Reading an antibody interface with a thioesterase domain-containing protein

The target, a thioesterase domain-containing protein: MTEEIFEAIRRRVAEEPYAEKMGLKLVEVAEGYALVEMRFTEEMENIFGMAHGGAIFSLIDEAFEVASNSHGTVSVALSMSVTYVSSPKKGETLQAEAEEVSRSNRVATYDIRVKTAGGDLIAICQALVYRKRDPLPFI

The starting antibody Fv: VH: QVQLVQSGAEVKKPGASVKVSCKASGYTFTYYLIHWVRQAPGQGLEWMGRIAIESGITKYAPRLQDRVTMTRDTSTSTVYMELSSLRSEDTAVYYCARGGGNYIDYWGQGTTVTVSS VL: DVVMTQSPLSLPVTLGQPASISCKSSQSLLYNNVNAYLNWFQQRPGQSPRRLIYEISNRASGVPDRFSGSGSGTDFTLKISRVEAEDVGVYYCMQSFGNTWTFGQGTRLEIK

Structure prediction before any mutation:
Amino acid sequence: MTEEIFEAIRRRVAEEPYAEKMGLKLVEVAEGYALVEMRFTEEMENIFGMAHGGAIFSLIDEAFEVASNSHGTVSVALSMSVTYVSSPKKGETLQAEAEEVSRSNRVATYDIRVKTAGGDLIAICQALVYRKRDPLPFI
Amino acid sequence: QVQLVQSGAEVKKPGASVKVSCKASGYTFTYYLIHWVRQAPGQGLEWMGRIAIESGITKYAPRLQDRVTMTRDTSTSTVYMELSSLRSEDTAVYYCARGGGNYIDYWGQGTTVTVSS
Amino acid sequence: DVVMTQSPLSLPVTLGQPASISCKSSQSLLYNNVNAYLNWFQQRPGQSPRRLIYEISNRASGVPDRFSGSGSGTDFTLKISRVEAEDVGVYYCMQSFGNTWTFGQGTRLEIK
Repeated sequence: MTEEIFEAIRRRVAEEPYAEKMGLKLVEVAEGYALVEMRFTEEMENIFGMAHGGAIFSLIDEAFEVASNSHGTVSVALSMSVTYVSSPKKGETLQAEAEEVSRSNRVATYDIRVKTAGGDLIAICQALVYRKRDPLPFI
Repeated sequence: QVQLVQSGAEVKKPGASVKVSCKASGYTFTYYLIHWVRQAPGQGLEWMGRIAIESGITKYAPRLQDRVTMTRDTSTSTVYMELSSLRSEDTAVYYCARGGGNYIDYWGQGTTVTVSS
Repeated sequence: DVVMTQSPLSLPVTLGQPASISCKSSQSLLYNNVNAYLNWFQQRPGQSPRRLIYEISNRASGVPDRFSGSGSGTDFTLKISRVEAEDVGVYYCMQSFGNTWTFGQGTRLEIK
């Protein structure tokens, strides 16, 4: 048990260059659970001035990555299906909440929802990992 | 080691509110979620919802979502569950329980709430 | 909501004999060919529940190996290979899938 796993994940995300570039902040990790925040900035606008789908996907992927590796063994993304529901306003903090729905020895599924701090739904995602037996390399 | 110690029994009238506390010790409070489960006399267990401790984000059972509020105070390692507009059918033992996104592992001792006119 | 239905609701057993408790879900817990979480809890008289089985078949720490869980889809079973006096209590299955977690009604195990 496994508080060392959570500490290691928090340390690794804090050192992750992509997370720094996008302003992804790991707020919470627990077994089968993660919450990541990102502020929607001007640099994340698409050609219409709305939140770029790729930026929202980066937030989703970070929460999914943390939740899926929260068991201390390596998980590799197999598929992610994102539905974009609405666009946030510039300057809003977005939260991606990842929850594990099911897990076998080799496969696990996750539900990820992106909301503003005020609770407005921005996106939903269903995602699947392949689970390896290898321990996380940074533990 | 892991302990969840809840506040004492409550007697309430219909229409009142009750707030039950749950103090955690023996582990890193912000690394886990706290769930609330109740048990009416002679009946089974009903999941009420949970709170993610670091963020304060909640999820409530739909039957209760209009009446239940869960909060935490990380400085005292304490979770609170408040149930408003009490009815006689809310008479139950209320448990806090530690867990994660998909499990519950340790339970508090329970708090009896009696709603009677 | 996923309804979890246990049978039997009352289970008198002779000491040393096996016991079996069924838990059925109102919809398949098999999601993308992976079962959602199915858990078993034991509540001894006058005590809080304790975790017995998690992820269908894994015994929690400190649980004797006479307890085993199995199942898939909609049908799940808890077995006790040889009932002991300390096993008296109520047993609950729980699914922790989707937005709402739900418990079975409970099965009261008694020594006859």

The site is rich in glutamate. VH meets a target helix bearing Glu3, Phe6 and Glu7, and strands bearing Glu28, Tyr33, Leu35, Glu97 and Glu99. VL lies mainly along the target stretch from Glu100 to Thr109. Antibody residues always carry VH or VL, unlabelled residues are the target's, and numbering is sequential along each chain. All structures and outcomes here are computed, not measured.

Step 1. What follows from arginine in place of VH Thr28 and tyrosine in place of VH Leu33?

Prediction: The pair is expected to hurt greatly, and the starting design remains the current lead. In CDR-H1, the threonine hydrogen-bonds to Glu3 and the leucine rests against Tyr33. The variant cannot be placed reliably, so crowding by the larger side chains is only an inference.

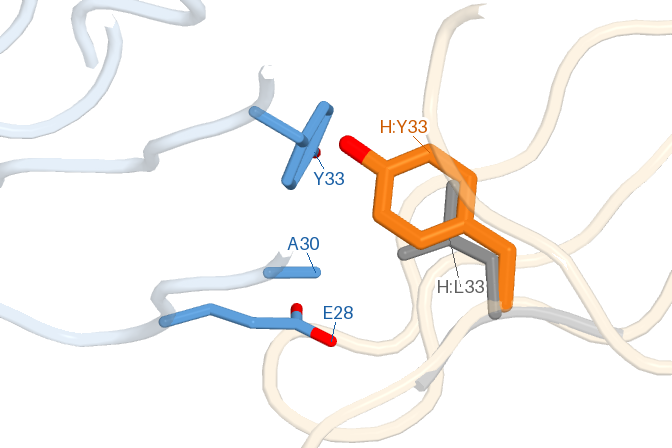
Tyrosine in place of VH Leu33, overlaid on the earlier pose near Ala30 and Tyr33, with the old side chain gray, the new orange and target residues blue. These views use one predicted model apiece and draw its polar contacts as dashes; the text counts only contacts that most of the models share.

Step 2. What about asparagine in place of VH Ile57 and threonine in place of VL Val34?

Prediction: The calculation favors this variant, which becomes the current lead. In CDR-L1, threonine keeps valine's contact with Val107, trades Arg103 for Ser104 and hydrogen-bonds to Ser102. In CDR-H2, asparagine only grazes Leu35, where isoleucine sits snugly. The new hydroxyl plausibly supplies the gain, but neither mutation is tested alone.

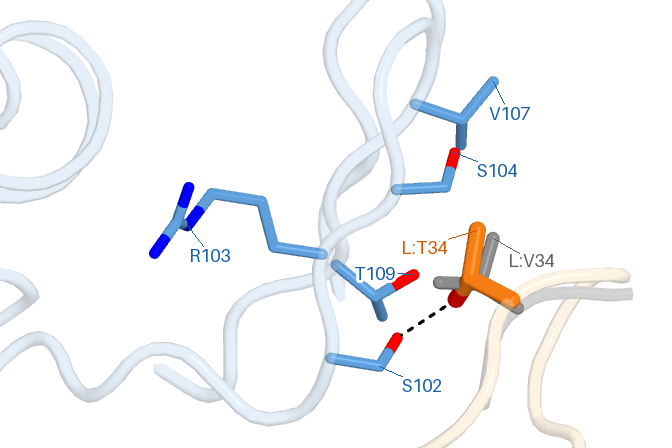
Threonine in place of VL Val34, beside Ser102, Ser104 and Val107.

Step 3. How does the design fare with valine in place of VL Thr34 and lysine in place of VL Ala36?

Prediction: It is far inferior by the score, and both mutations are dropped. Valine forfeits the Ser102 hydrogen bond. Alanine brushes Val101 and Ser102, whereas lysine finds no lasting partner, and VL Tyr31 loses its packing against Gln126.

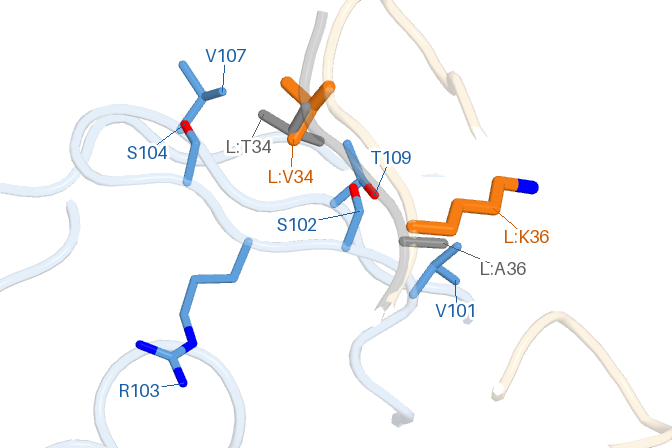
Valine in place of VL Thr34 and lysine in place of VL Ala36, near Val101, Ser102 and Arg103.

Step 4. What comes of asparagine in place of VH Gly101 and lysine in place of VL Ala36?

Prediction: Together they are predicted to stabilize the complex, and both join the current lead. In CDR-H3, asparagine retains the backbone bond to Glu31, adds contact with Gly32 and Glu99, and hydrogen-bonds to the Glu100 backbone. Lysine now lies along Arg103 and Ser104, bonding to Asn105 and, backbone to backbone, to Arg103. Elsewhere, VH Asn57 gains a bond to Glu97, while VH Asn102 and VL Tyr31 lose theirs to Glu100 and Gln126. Given step 3, the lysine's fit seems to depend on the residues accompanying it.

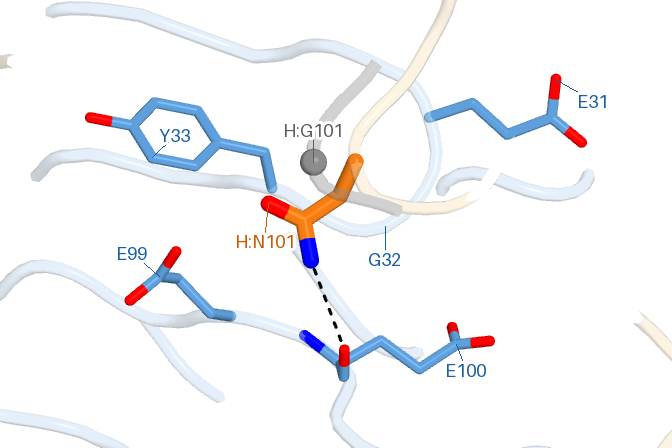
Asparagine in place of VH Gly101, among Glu31, Gly32, Glu99 and Glu100.

Step 5. What happens with tyrosine in place of VH Ser55 and glutamate in place of VL Tyr37?

Prediction: A weaker binder is expected, so the current lead stands. The new tyrosine reaches Val27, Leu35 and Gln95 but gives up serine's side-chain bond to Glu28. Glutamate brings negative charge close to Glu100, formerly a hydrogen-bond partner. These costs may outweigh a new salt bridge from VH Glu54 to Arg10.

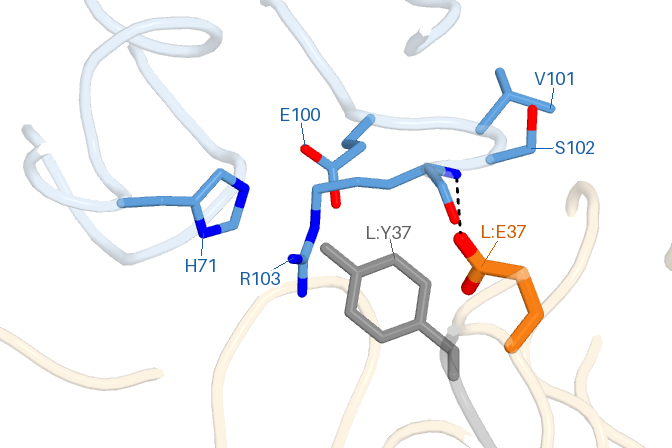
Glutamate in place of VL Tyr37, near Glu100, Ser102 and Arg103.

Step 6. How about phenylalanine in place of VH Asn57 and leucine in place of VL Asn33?

Prediction: This pair is strongly disfavored by the calculation and is set aside. The VH asparagine bonds to Glu97, and the VL asparagine touches Ser104. Hydrophobic replacements may suit these polar partners poorly, though no dependable structure shows it.

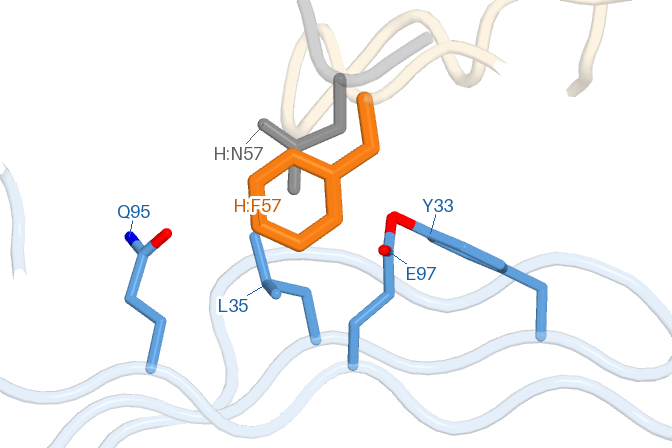
Phenylalanine in place of VH Asn57, overlaid on the earlier pose near Leu35 and Glu97.

Step 7. What do arginine in place of VH Tyr31 and tyrosine in place of VH Ile53 do?

Prediction: They are predicted to destabilize the complex severely, and neither is kept. VH Tyr31 spreads across Glu3, Phe6 and Glu7, while the VH Ile53 backbone bonds to Glu28. The new contacts are uncertain, but a complementary charge may be no substitute for a flat ring against this helix.

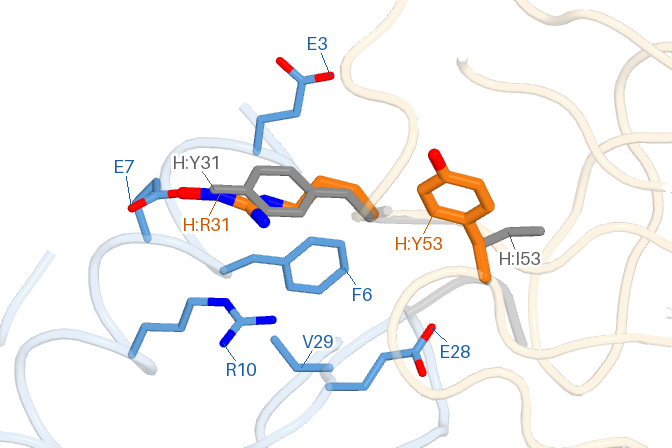
Arginine in place of VH Tyr31 and tyrosine in place of VH Ile53, near Phe6, Glu7 and Glu28.

Step 8. What results from isoleucine in place of VH Asn57 and asparagine in place of VL Tyr37?

Prediction: The variant is expected to be a stronger binder and becomes the current lead. Isoleucine exchanges the Glu97 bond for its original hydrophobic contact with Leu35. Asparagine keeps tyrosine's bonds to Glu100 and Arg103 with less bulk. That may let CDR-L1 settle, since VL Asn33 gains a bond to Ser104 and VL Lys36 nestles against Asn105. The credit cannot be divided between the mutations.

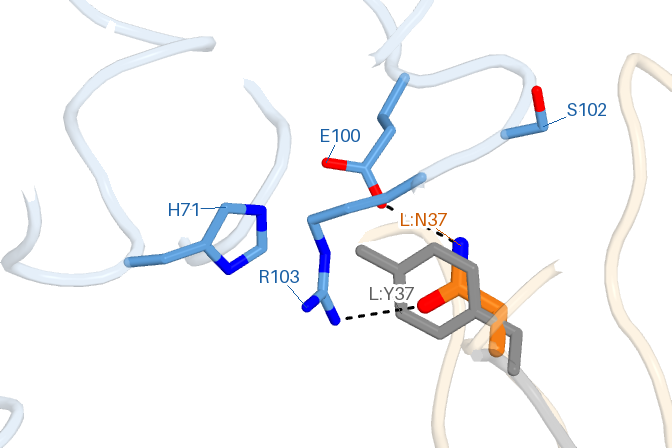
Asparagine in place of VL Tyr37, beside Glu100 and Arg103.

Step 9. What is the effect of histidine in place of VH Tyr31 and isoleucine in place of VH Tyr32?

Prediction: By the score, this is far inferior to the current lead, which stays. In that lead, VH Tyr31 also hydrogen-bonds to Glu7, and VH Tyr32 leans on Glu3. Smaller residues probably cover the helix less well, although their placement is unresolved.

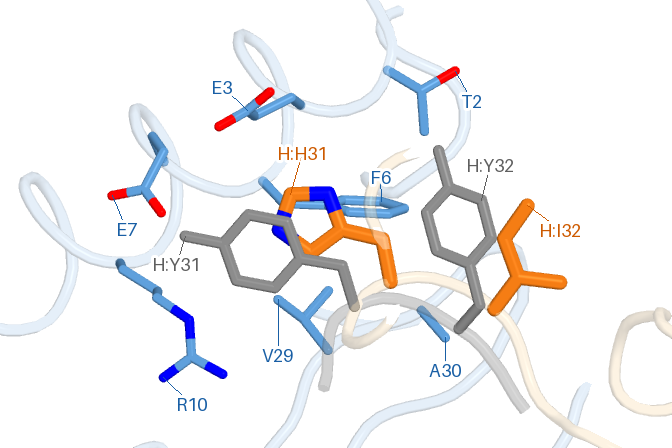
Histidine in place of VH Tyr31 and isoleucine in place of VH Tyr32, near Glu3, Phe6 and Glu7.

Step 10. How do glutamate in place of VH Tyr31 and leucine in place of VL Asn37 fare?

Prediction: They are expected to hurt badly and are discarded. No trustworthy arrangement emerges, but glutamate would face the acidic Glu3 and Glu7, and leucine's side chain cannot reproduce the bonds to Glu100 and Arg103.

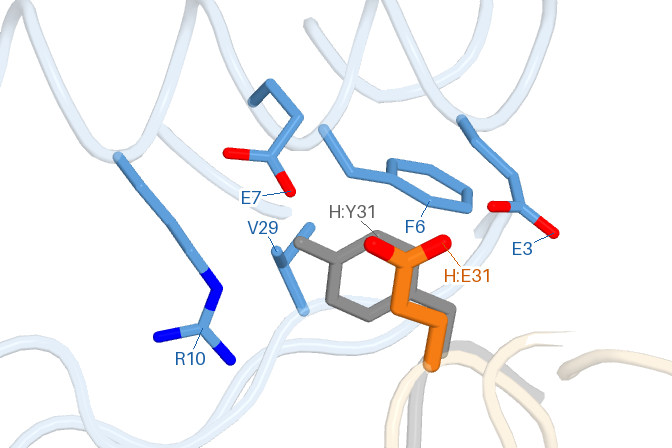
Glutamate in place of VH Tyr31, overlaid on the earlier pose near Glu3 and Glu7.

Step 11. What about lysine in place of VH Tyr31 and asparagine in place of VH Glu54?

Prediction: The calculation heavily disfavors the pair, leaving the current lead unchanged. Lysine removes the ring that meets Phe6, and asparagine shortens a side chain lying against Val27 and Glu28. Without a reliable model, either loss could be responsible.

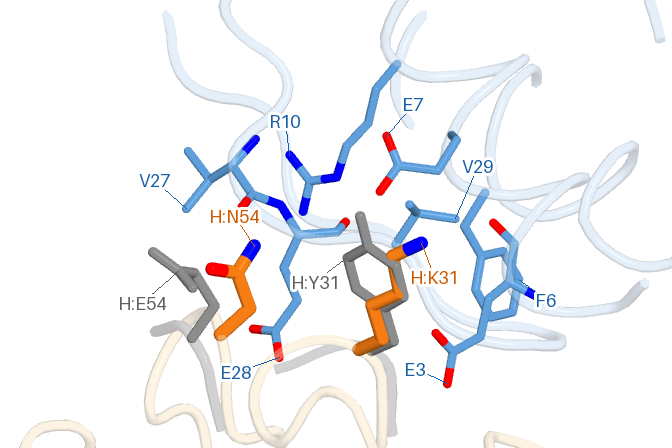
Lysine in place of VH Tyr31 and asparagine in place of VH Glu54, overlaid on the earlier pose near Phe6, Val27 and Glu28.

Step 12. What follows from arginine in place of VH Ala52 and tyrosine in place of VH Ser55?

Prediction: A much weaker binder is expected, and neither mutation carries forward. Alanine sits against Tyr33, and serine holds Glu28 through both backbone and side chain. Bulky replacements may push CDR-H2 away, though the variant's position is uncertain.

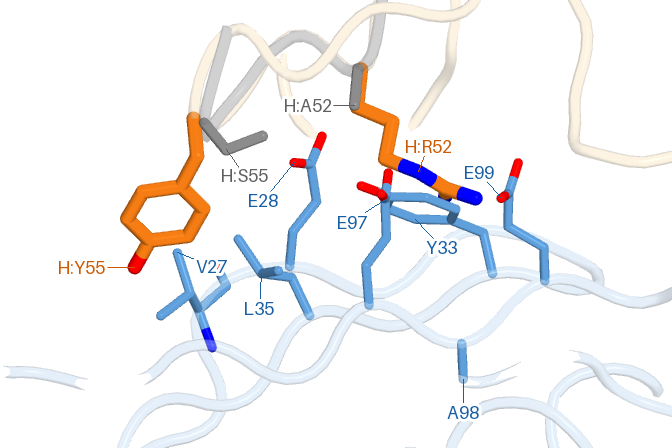
Arginine in place of VH Ala52 and tyrosine in place of VH Ser55, overlaid on the earlier pose near Glu28 and Tyr33.

Step 13. What happens with glutamate in place of VH Tyr31 and lysine in place of VH Tyr103?

Prediction: Marked destabilization of the complex is predicted, so the current lead holds. Besides the ring on the helix, this removes a tyrosine that touches and hydrogen-bonds to Glu31. Lysine could in principle pair with that acid, but no credible pose supports the idea.

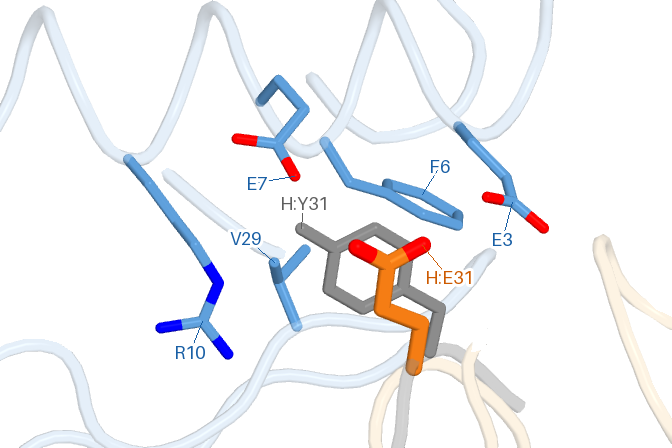
Glutamate in place of VH Tyr31, overlaid on the earlier pose beside Glu3, Phe6 and Glu7.

Step 14. What comes of asparagine in place of VH Tyr32 and histidine in place of VH Asn101?

Prediction: The variant is greatly inferior by the score and is dropped. VH Tyr32 covers Glu3, while VH Asn101 fits among Gly32, Tyr33 and Glu99 and bonds to the Glu100 backbone. Histidine may be too large for that niche, but the new contacts are unknown.

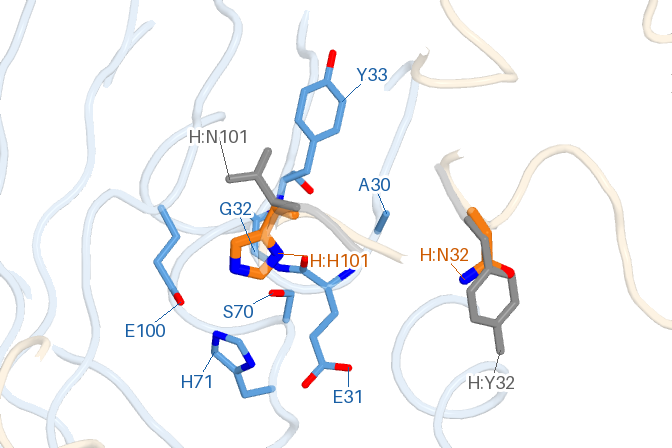
Asparagine in place of VH Tyr32 and histidine in place of VH Asn101, overlaid on the earlier pose with Glu31, Gly32 and Glu100.

Step 15. How about tyrosine in place of VH Ala52 and asparagine in place of VH Ile53?

Prediction: These mutations are expected to hurt a great deal and are left out. With no firm placement, one guess is that a ring crowds Tyr33 and disturbs the neighbouring backbone bond to Glu28.

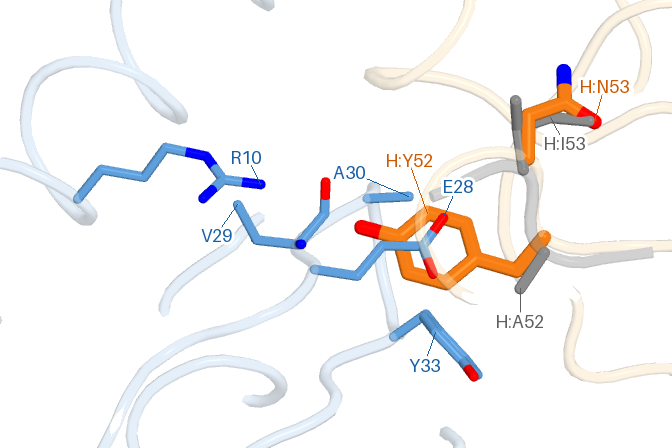
Tyrosine in place of VH Ala52 and asparagine in place of VH Ile53, overlaid on the earlier pose near Glu28 and Tyr33.

Step 16. What do glutamine in place of VH Tyr32 and tyrosine in place of VH Leu33 do?

Prediction: They are sharply disfavored by the calculation, and the current lead remains. Glutamine removes the ring beside Glu3, and tyrosine may overfill leucine's space against Ala30 and Tyr33. The structure is too uncertain to confirm either reading.

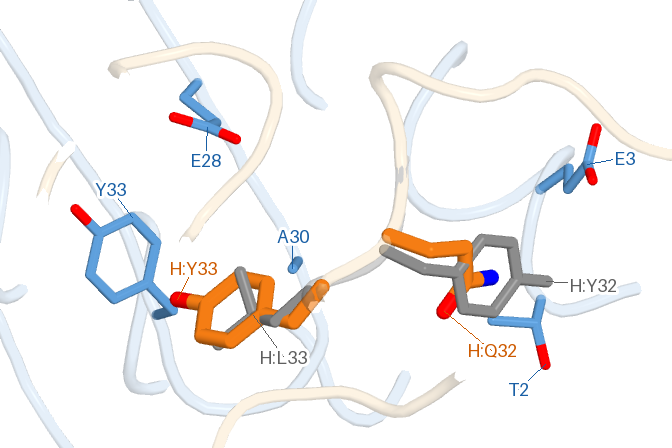
Glutamine in place of VH Tyr32 and tyrosine in place of VH Leu33, overlaid on the earlier pose near Glu3, Ala30 and Tyr33.

The best design overall comes from step 8: VH: QVQLVQSGAEVKKPGASVKVSCKASGYTFTYYLIHWVRQAPGQGLEWMGRIAIESGITKYAPRLQDRVTMTRDTSTSTVYMELSSLRSEDTAVYYCARGGNNYIDYWGQGTTVTVSS VL: DVVMTQSPLSLPVTLGQPASISCKSSQSLLYNNTNKNLNWFQQRPGQSPRRLIYEISNRASGVPDRFSGSGSGTDFTLKISRVEAEDVGVYYCMQSFGNTWTFGQGTRLEIK

It is far superior to the start by the score, with a confidently modelled interface. It carries asparagine in place of VH Gly101, threonine in place of VL Val34, lysine in place of VL Ala36 and asparagine in place of VL Tyr37.

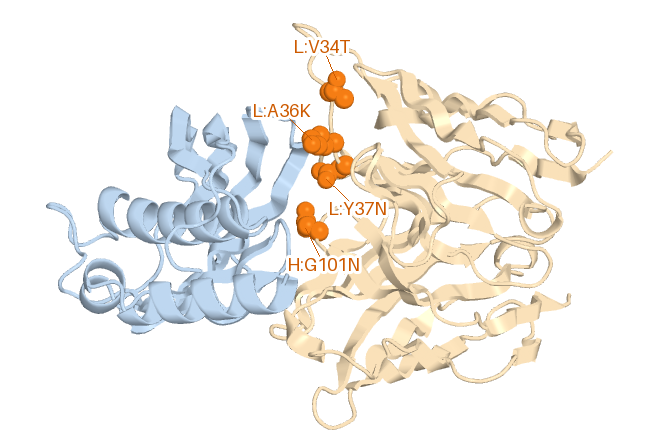
The whole final complex, target pale blue and binder pale orange, with side chains that differ from the start as orange spheres.

Against this target, the predictions favor aromatic rings on the helix, as with VH Tyr31 and VH Tyr32, and VH Tyr103 beside Glu31. They favor modest nonpolar side chains, VH Leu33, VH Ala52 and VH Ile57, over Ala30, Tyr33 and Leu35. Small hydroxyl residues, VH Thr28 and VH Ser55, bond to Glu3 and Glu28. VH Arg50, VH Lys59 and VL Glu55, never varied, supply salt bridges to the patch formed by Glu97, Glu99 and Arg103.

Along Glu100 to Asn105, the predictions favor hydrogen bonding from VH Asn101, VL Asn33, VL Asn37 and VL Lys36, the last in the company of VL Thr34. They disfavor variants that remove the CDR-H1 tyrosines, add bulk beside Tyr33, put an acid next to Glu100 or make polar CDR-L1 contacts hydrophobic. Because the mutations come in pairs, each preference at a single position remains an inference.